# Tuning a nanobody against the POTRA domain of DivIB

The surface this nanobody covers includes a short strand, a helix, the end of a second helix and nearby loops rich in acidic residues. It belongs to the POTRA domain of the cell division protein DivIB from Lactobacillus delbrueckii subsp. bulgaricus.

Target sequence: ADVSTVRVLGADDLDGKSMVEVAQIKASDKVVDALRGQKKISKKLAAKYPEVASVTLSVKGLNTLNMQVHER

Starting nanobody: QVQLVESGGGMVQPGGSLRLSCAASGFRFGYFTMSWVRRAPGKGPEWVSTITGFVGTTSYADSVKGRFTISRDNAKNTLYLQMNSLKPEDTALYYCARHSNYYGDPTFSHWGQGTQVTVSS

Predicted structure:
Amino acid sequence: ADVSTVRVLGADDLDGKSMVEVAQIKASDKVVDALRGQKKISKKLAAKYPEVASVTLSVKGLNTLNMQVHER
Amino acid sequence: QVQLVESGGGMVQPGGSLRLSCAASGFRFGYFTMSWVRRAPGKGPEWVSTITGFVGTTSYADSVKGRFTISRDNAKNTLYLQMNSLKPEDTALYYCARHSNYYGDPTFSHWGQGTQVTVSS
């Protein structure tokens, strides 16, 4: 299923709209393909956001990714 | 706490220009997607323009394309709207708004109090 929603967990002061753009997650991407790319996505985010150590992706429902932020 | 304070509104003749500012505090401004939204007398809110955090991708309502420019200065925690070629129909209360931090959620989490723009002869 296509990615329609990305929820940012573990950090109230981070913006999911901007993070999706930095991570290059597209509406045409399938949820499973985003999960397969988790390490690349985590590296991109950690490079742009100094307070981010890593990001873990998981699925909620059919079209939603949870983006769990692990801060330094 | 999140605060958004708009300024720069005023009265201007048709064809004139104004630059609106929005001073942001209480959050990491450069991280967040921000919008300008306006309310004309007797109408509901109308989206005007959006700029994303970091990448800074901009978008505009058709009614303002080519006339308005959204920008931001993350070092000063300030959002701007440059309005050129103003028309009477641009008369409205202009709000600075911060988007919800979820991708796919079209709602705004915080609003300023607004700054009035009046375009009249």
């Amino acid at each position: 299923a296509d990615v329609s929603t990305v929820r940012v967990l573990g950090a109230d002061d981070l913006d999911g709209k901007s993070m999706v753009e930095v991570a290059q997650i597209k509406a045409s991407d399938k949820v499973v393909d985003a999960l397969r790319g988790q390490k690349k996505i985590s590296k991109k985010l950690a490079a742009k956001y100094p307070e981010v150590a890593s990001v873990t992706l998981s699925v909620k429902g059919l079209n939603t990714l949870n983006m769990q932020v692990h801060e330094r | 706490q999140v605060q958004l304070v708009e300024s720069g509104g005023g009265m201007v003749q048709p064809g004139g220009s104004l630059r609106l500012s929005c001073a942001a505090s209480g959050f990491r401004f450069g991280y967040f997607t921000m919008s300008w939204v306006r309310r004309a007398p007797g109408k509901g809110p109308e989206w005007v323009s959006t700029i994303t955090g970091f990448v800074g991708t901009t978008s505009y309502a058709d009614s303002v394309k080519g006339r308005f420019t959204i920008s931001r200065d993350n070092a000063k925690n300030t959002l701007y709207l440059q309005m050129n070629s103003l028309k009477p129909e641009d008369t409205a209360l202009y709000y600075c708004a911060r988007h919800s931090n979820y991708y796919g959620d079209p709602t705004f989490s915080h609003w300023g109090q607004g700054t009035q723009v009046t375009v009249s002869s």

Residues are numbered sequentially along each chain, not by an antibody scheme. All structures and outcomes here are computed, and none has been measured. Each mutant is made from the best design so far, the incumbent, and compared with it. Replacements are always in the binder.

## R28K and V55R

R28 in CDR1 forms salt bridges with target D13 and E51, and V55 in CDR2 rests against target E21. Is replacing them with lysine and arginine positive, negative or null for affinity?

Result: Negative, the prediction says. No reliable pose emerges, and neither replacement can be blamed alone.

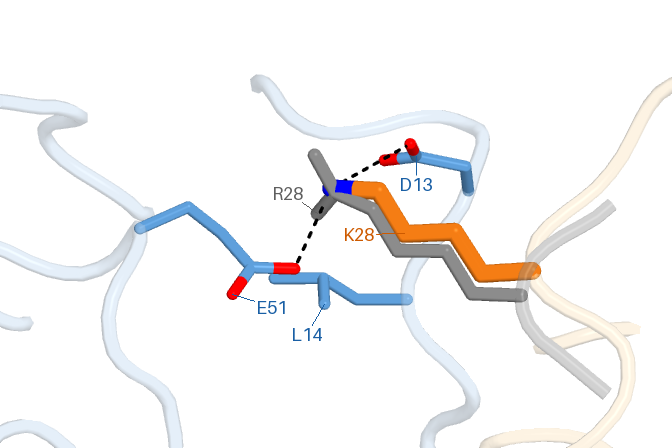
R28K near target D13 and E51, with the old side chain gray, the new one orange and target residues blue. The close-ups each come from a single predicted structure, whose polar contacts are dashed; the description keeps to bonds found in a majority of the models.

## Y103A and D105P

In CDR3, Y103 lies against target S4, T5, V6, K17 and V20 and pairs backbones with V6, while D105 makes a backbone hydrogen bond to K17. How would the binder fare with alanine and proline here?

Result: Likely worse than the incumbent, with an uncertain pose. Losing the ring may empty a broad contact, and proline may constrain the loop.

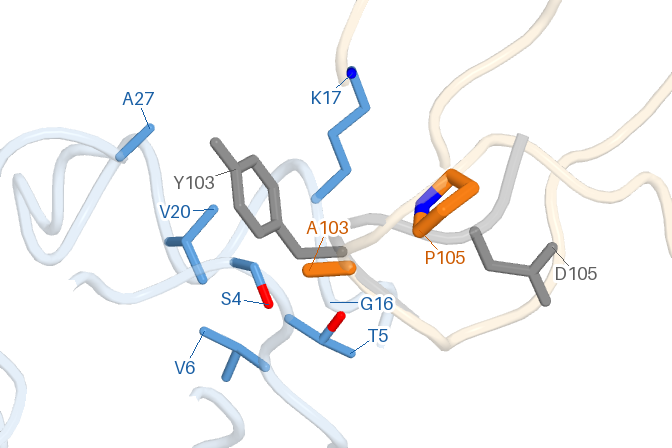
Y103A and D105P near target V6, K17 and V20.

## V55G and Y103D

V55 touches target E21, and Y103 spans the target's strand and helix. Tighter or looser binding with glycine and aspartate in their places?

Result: Looser, as modelled. The binder cannot be placed with confidence, perhaps because both replacements remove nonpolar surface.

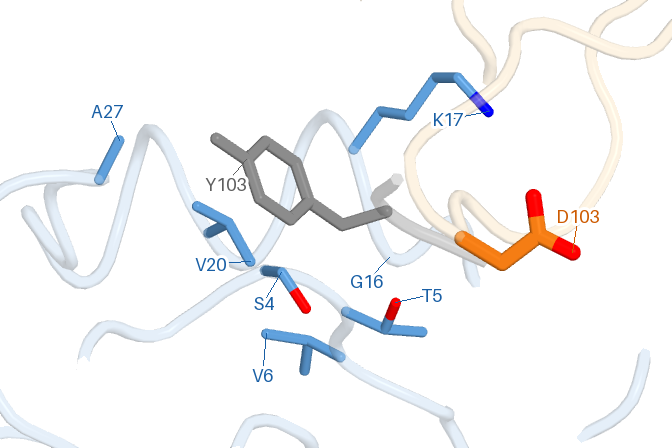
Y103D laid onto the earlier design's pose, near target V6, K17 and V20.

## Y103L

Leucine keeps a hydrophobic side chain where the Y103 ring meets target V6 and V20. Does this mutant enhance binding?

Result: No, it reduces predicted binding and leaves the pose in doubt. Hydrophobicity alone seems not to substitute for tyrosine.

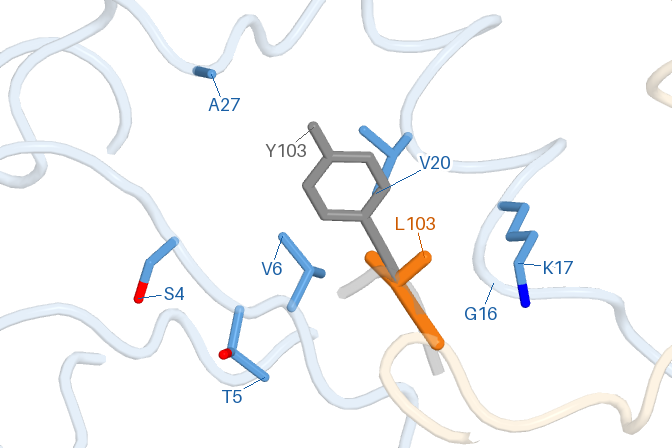
Y103L near target T5, V6 and V20.

## F32I

F32 in CDR1 covers the target loop at D13, L14 and D15. Would you rate isoleucine here as positive, negative or null for affinity?

Result: Negative, by computation. No dependable structure shows why, though a branched chain may cover this loop less well than a flat ring.

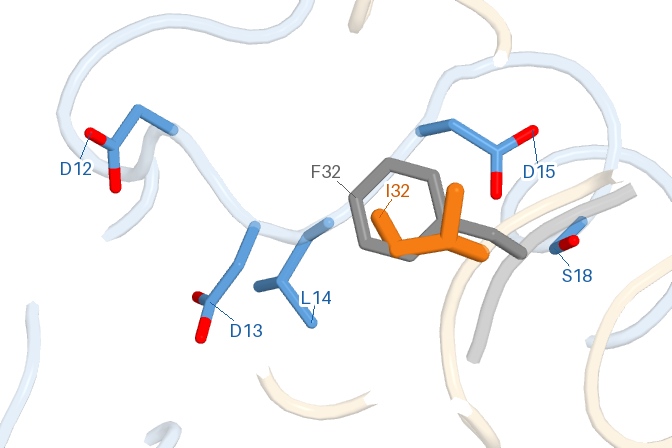
F32I beside target D13, L14 and D15.

## G53Y and S100W

G53 in CDR2 and S100 in CDR3 make backbone hydrogen bonds to target S18 and K17, respectively. Were both to carry large aromatic rings, how would the binder fare?

Result: Likely worse than the incumbent, and its placement is unresolved. Crowding near the target helix is possible, but the two effects cannot be separated.

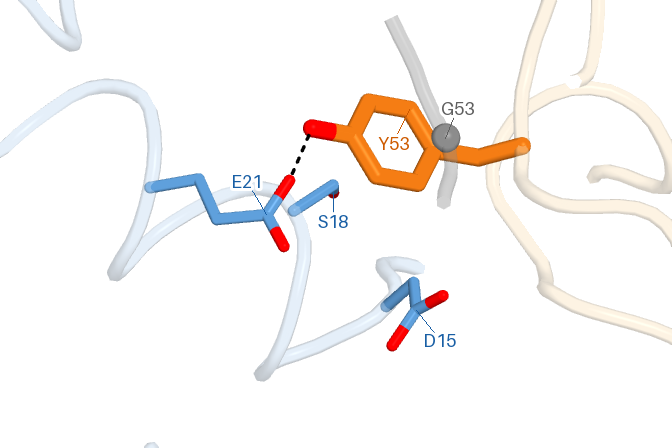
G53Y near target D15, S18 and E21.

## Y31W

Y31 in CDR1 nestles against target L14, Y49 and E51, hydrogen bonding to E51 and, through its backbone, to S18. Tighter or looser with tryptophan?

Result: Looser in the prediction, without a trustworthy pose. The larger ring may fit poorly or fail to preserve the bond to E51.

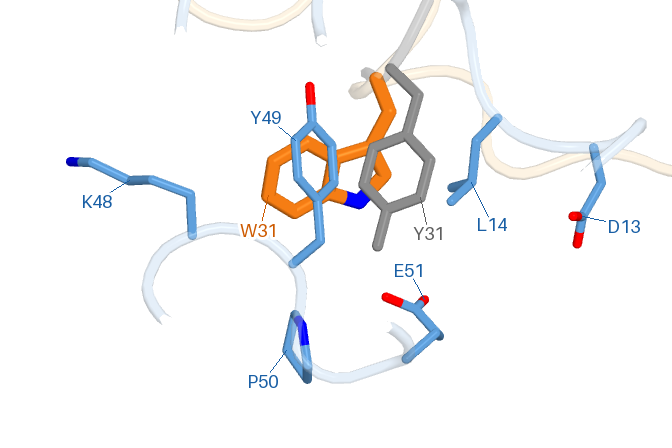
Y31W among target L14, Y49 and E51.

## V55L

Leucine lengthens the CDR2 side chain that leans on target E21. Does it enhance binding?

Result: No, binding is expected to weaken. The new contacts are uncertain, but the spot beside the helix may suit valine's compact shape.

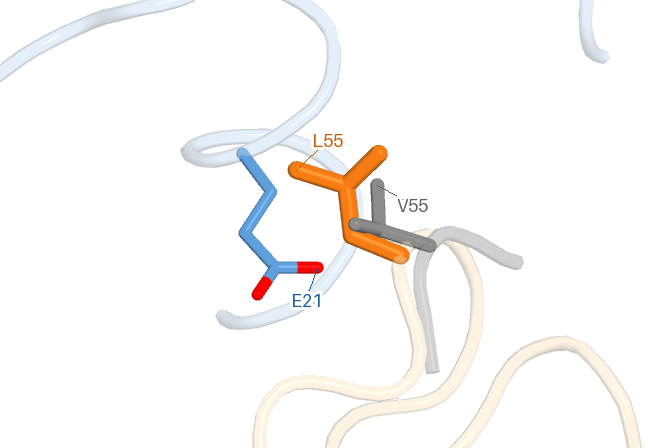
V55L beside target E21.

## Y31N and H99G

Y31 sits among target L14, Y49 and E51, and H99 in CDR3 touches target K17. Is shrinking them to asparagine and glycine positive, negative or null for affinity?

Result: About null, as computed, so the incumbent stays. N31 still touches Y49 and bonds to E51, and adds a hydrogen bond to the target D13 backbone. G99 only grazes target D15. Binder S100 shifts its backbone bond from target K17 to G16, and N101 trades target L14 and G16 for V8. New polar contacts may offset the lost packing.

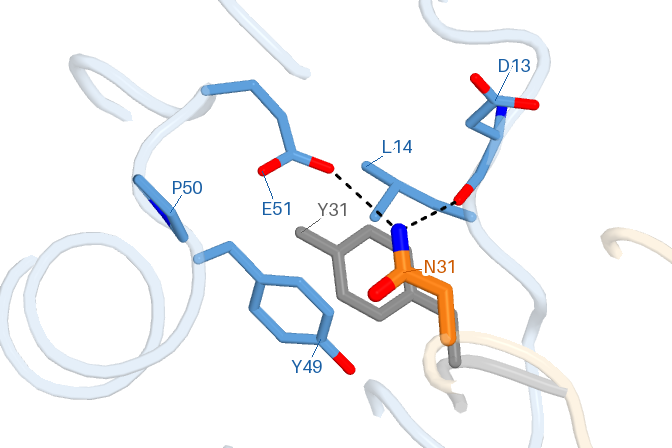
Y31N near target D13, Y49 and E51.

## F32Y

Tyrosine adds a hydroxyl to the CDR1 ring lying over target D13, L14 and D15. How would this mutant fare?

Result: Likely worse than the incumbent, with no convincing pose. The hydroxyl may lack room against the loop.

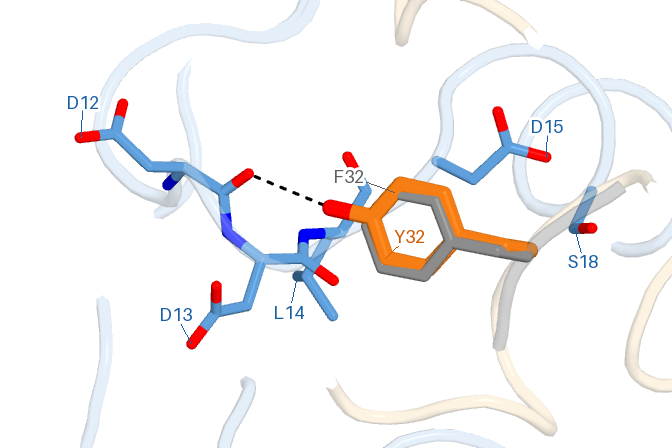
F32Y beside target D13, L14 and D15.

## F32L and G53R

F32 covers the target's acidic loop, and the G53 backbone bonds to target S18. Tighter or looser with leucine and arginine there?

Result: Predicted looser, and the arrangement of the complex is unclear. The lost ring, the added bulk or both could be responsible.

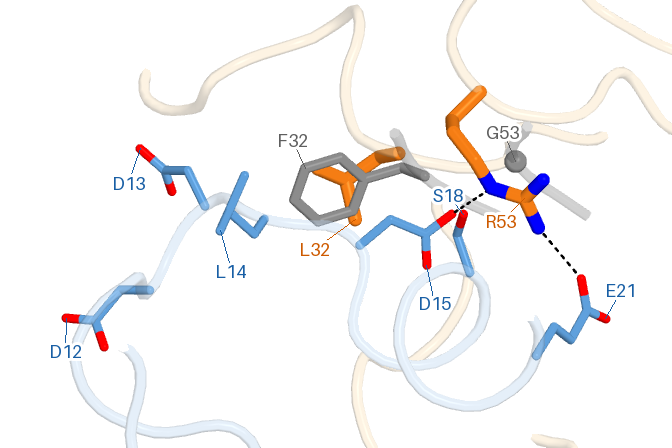
G53R and F32L near target L14, D15, S18 and E21.

## S100D

Aspartate puts a negative charge at S100, whose backbone bonds to target K17. Does it enhance binding?

Result: No, modelled binding falls, and no pose is well supported. A nearby lysine does not guarantee a salt bridge, and the target's acidic loop might repel the charge.

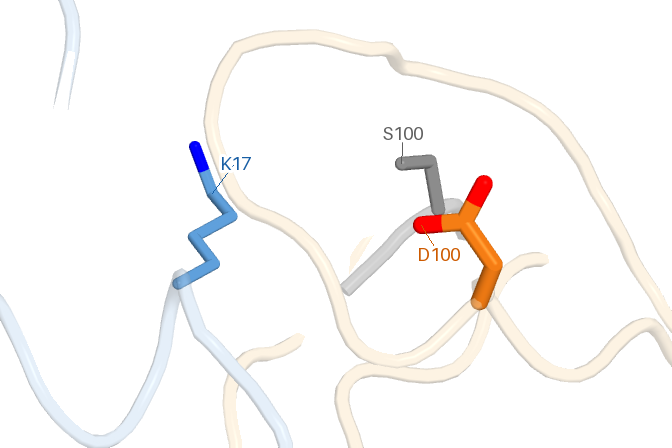
S100D beside target K17.

## Y102V

Y102 in CDR3 rests on target R7 and makes a backbone hydrogen bond to target K17. Is valine here positive, negative or null for affinity?

Result: Strongly positive in the prediction, and this mutant becomes the incumbent. V102 keeps the K17 bond and loses the R7 contact, which does not explain the gain. A small branched residue might favor a better loop shape.

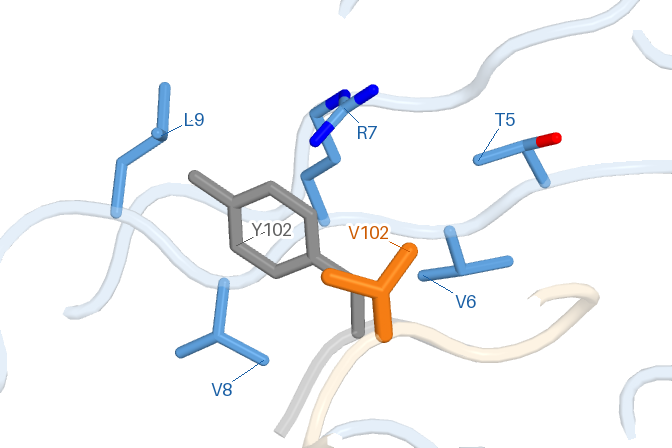
Y102V near target V6, R7 and V8.

## Y31V

With V102 in place, valine replaces the Y31 ring that touches target L14, Y49 and E51. How would the binder fare?

Result: Likely far worse than the incumbent. V31 retains only the backbone bond to target S18. Asparagine kept contact with Y49 and E51 in a mutant that held level, so reaching those two may matter more than having a ring.

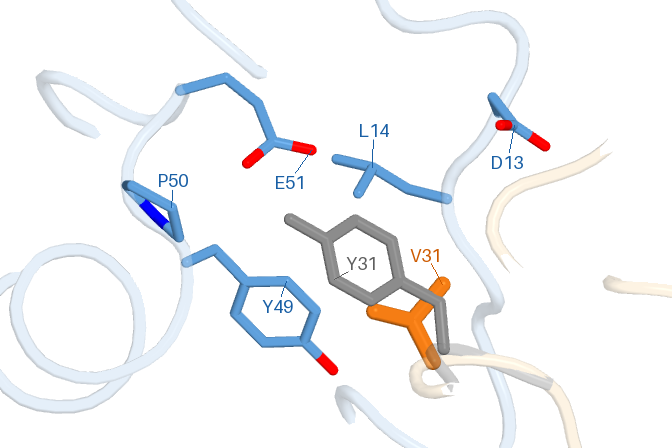
Y31V near target L14, Y49 and E51.

## N101V and Y103F

N101 in CDR3 hydrogen bonds to the target backbone at L14 and G16, and Y103 pairs backbones with target V6. Tighter or looser with nonpolar valine and phenylalanine?

Result: Much looser, as computed. V101 merely brushes target K17. F103 contacts target V6, V20, K26 and A27 but loses the backbone pairing. Binder S100 and D105 lose their bonds to K17, although V102 gains packing against target V6, G16 and K17. The loop seems to rearrange at the cost of its hydrogen bonds, and either replacement could be the cause.

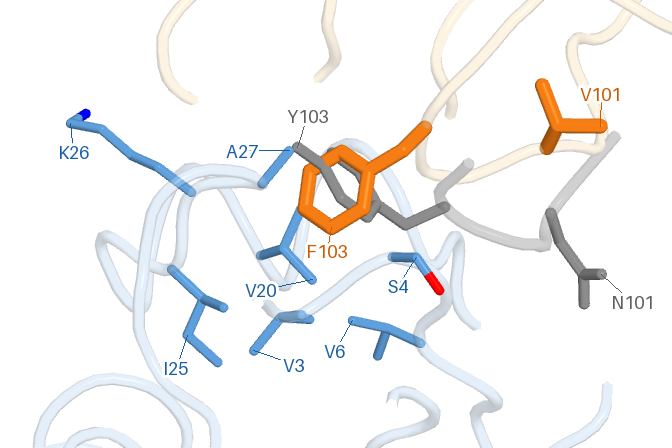
Y103F and N101V near target V6, V20, K26 and A27.

## F54T and S100F

In the incumbent, F54 in CDR2 touches target V22, K48 and Y49, and the S100 backbone bonds to target K17. Do threonine at 54 and phenylalanine at 100 enhance binding?

Result: Yes, predicted binding improves, and both join V102 in the new incumbent. T54 keeps the same neighbors and adds a hydrogen bond to Y49, while F100 keeps the K17 bond. Binder V102 now touches target R7, and binder R28 loses its salt bridge to target D13. The Y49 bond may help, but neither replacement is tested alone.

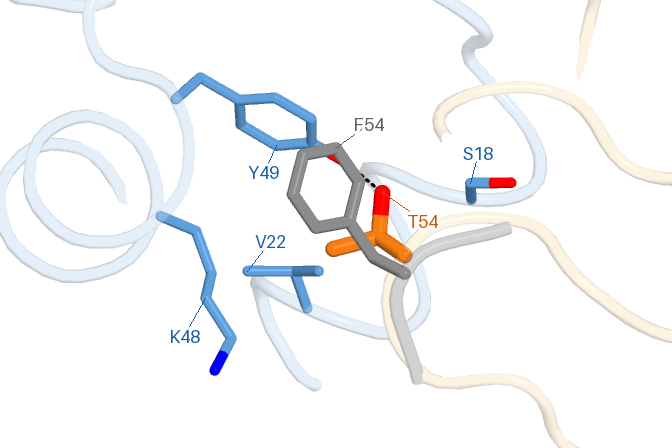
F54T among target V22, K48 and Y49.

## Y103T and G104S

Y103 stretches from the target strand to K17 and V20 on the helix, while its CDR3 neighbor G104 just reaches target S4. Are threonine and serine here positive, negative or null for affinity?

Result: Strongly negative, as modelled, so the incumbent stays. T103 only skims the target's strand and helix, without the V6 backbone pairing, and S104 lightly touches target S4 and T5. Loss of the tyrosine is a plausible cause, though S104 may contribute.

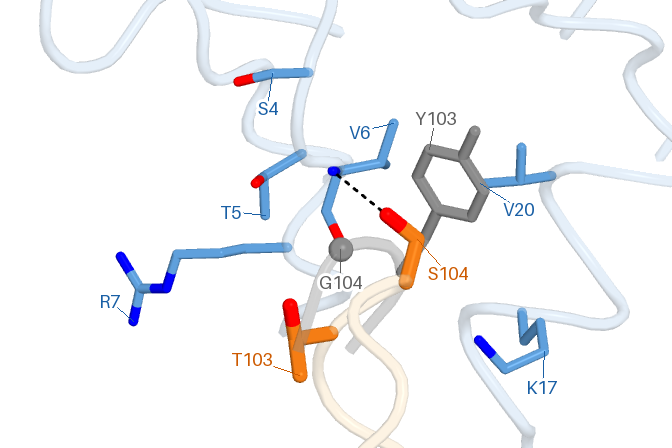
Y103T and G104S near target S4, T5, V6 and K17, with the old binder laid onto the new pose.

## The design with F54T, S100F and Y102V

The best design overall carries these three replacements and is predicted to bind far better than the start.

Final sequence: QVQLVESGGGMVQPGGSLRLSCAASGFRFGYFTMSWVRRAPGKGPEWVSTITGTVGTTSYADSVKGRFTISRDNAKNTLYLQMNSLKPEDTALYYCARHFNVYGDPTFSHWGQGTQVTVSS

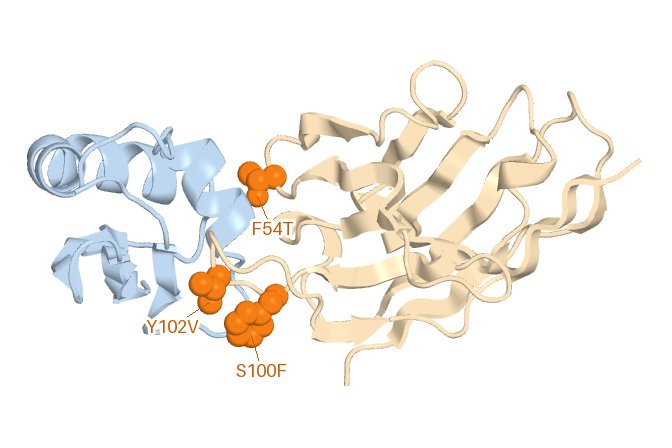
The whole final complex, with the target pale blue, the binder pale orange and the side chains from F54T, S100F and Y102V as orange spheres.

## What this target wants from a binder

The predictions favor tyrosine at binder position 103, bridging the target's strand and helix, and phenylalanine at 32 over the acidic loop. Position 31 appears to need a side chain that touches target Y49 and hydrogen bonds to E51. Polar contacts surround these anchors: binder T33 bonds to target D15 and S18, binder T52 and T57 to target E21, and binder N101 to the target backbone.

Compact valine is favored at 102, the clearest single gain, and threonine at 54 is favored together with phenylalanine at 100. Glycine at 53 and valine at 55 seem worth keeping, although 53 is only ever changed alongside another position. The predictions disfavor aspartate at 100, tryptophan or valine at 31, and every substitute tried at 32 or 103, alone or paired, however conservative it looks.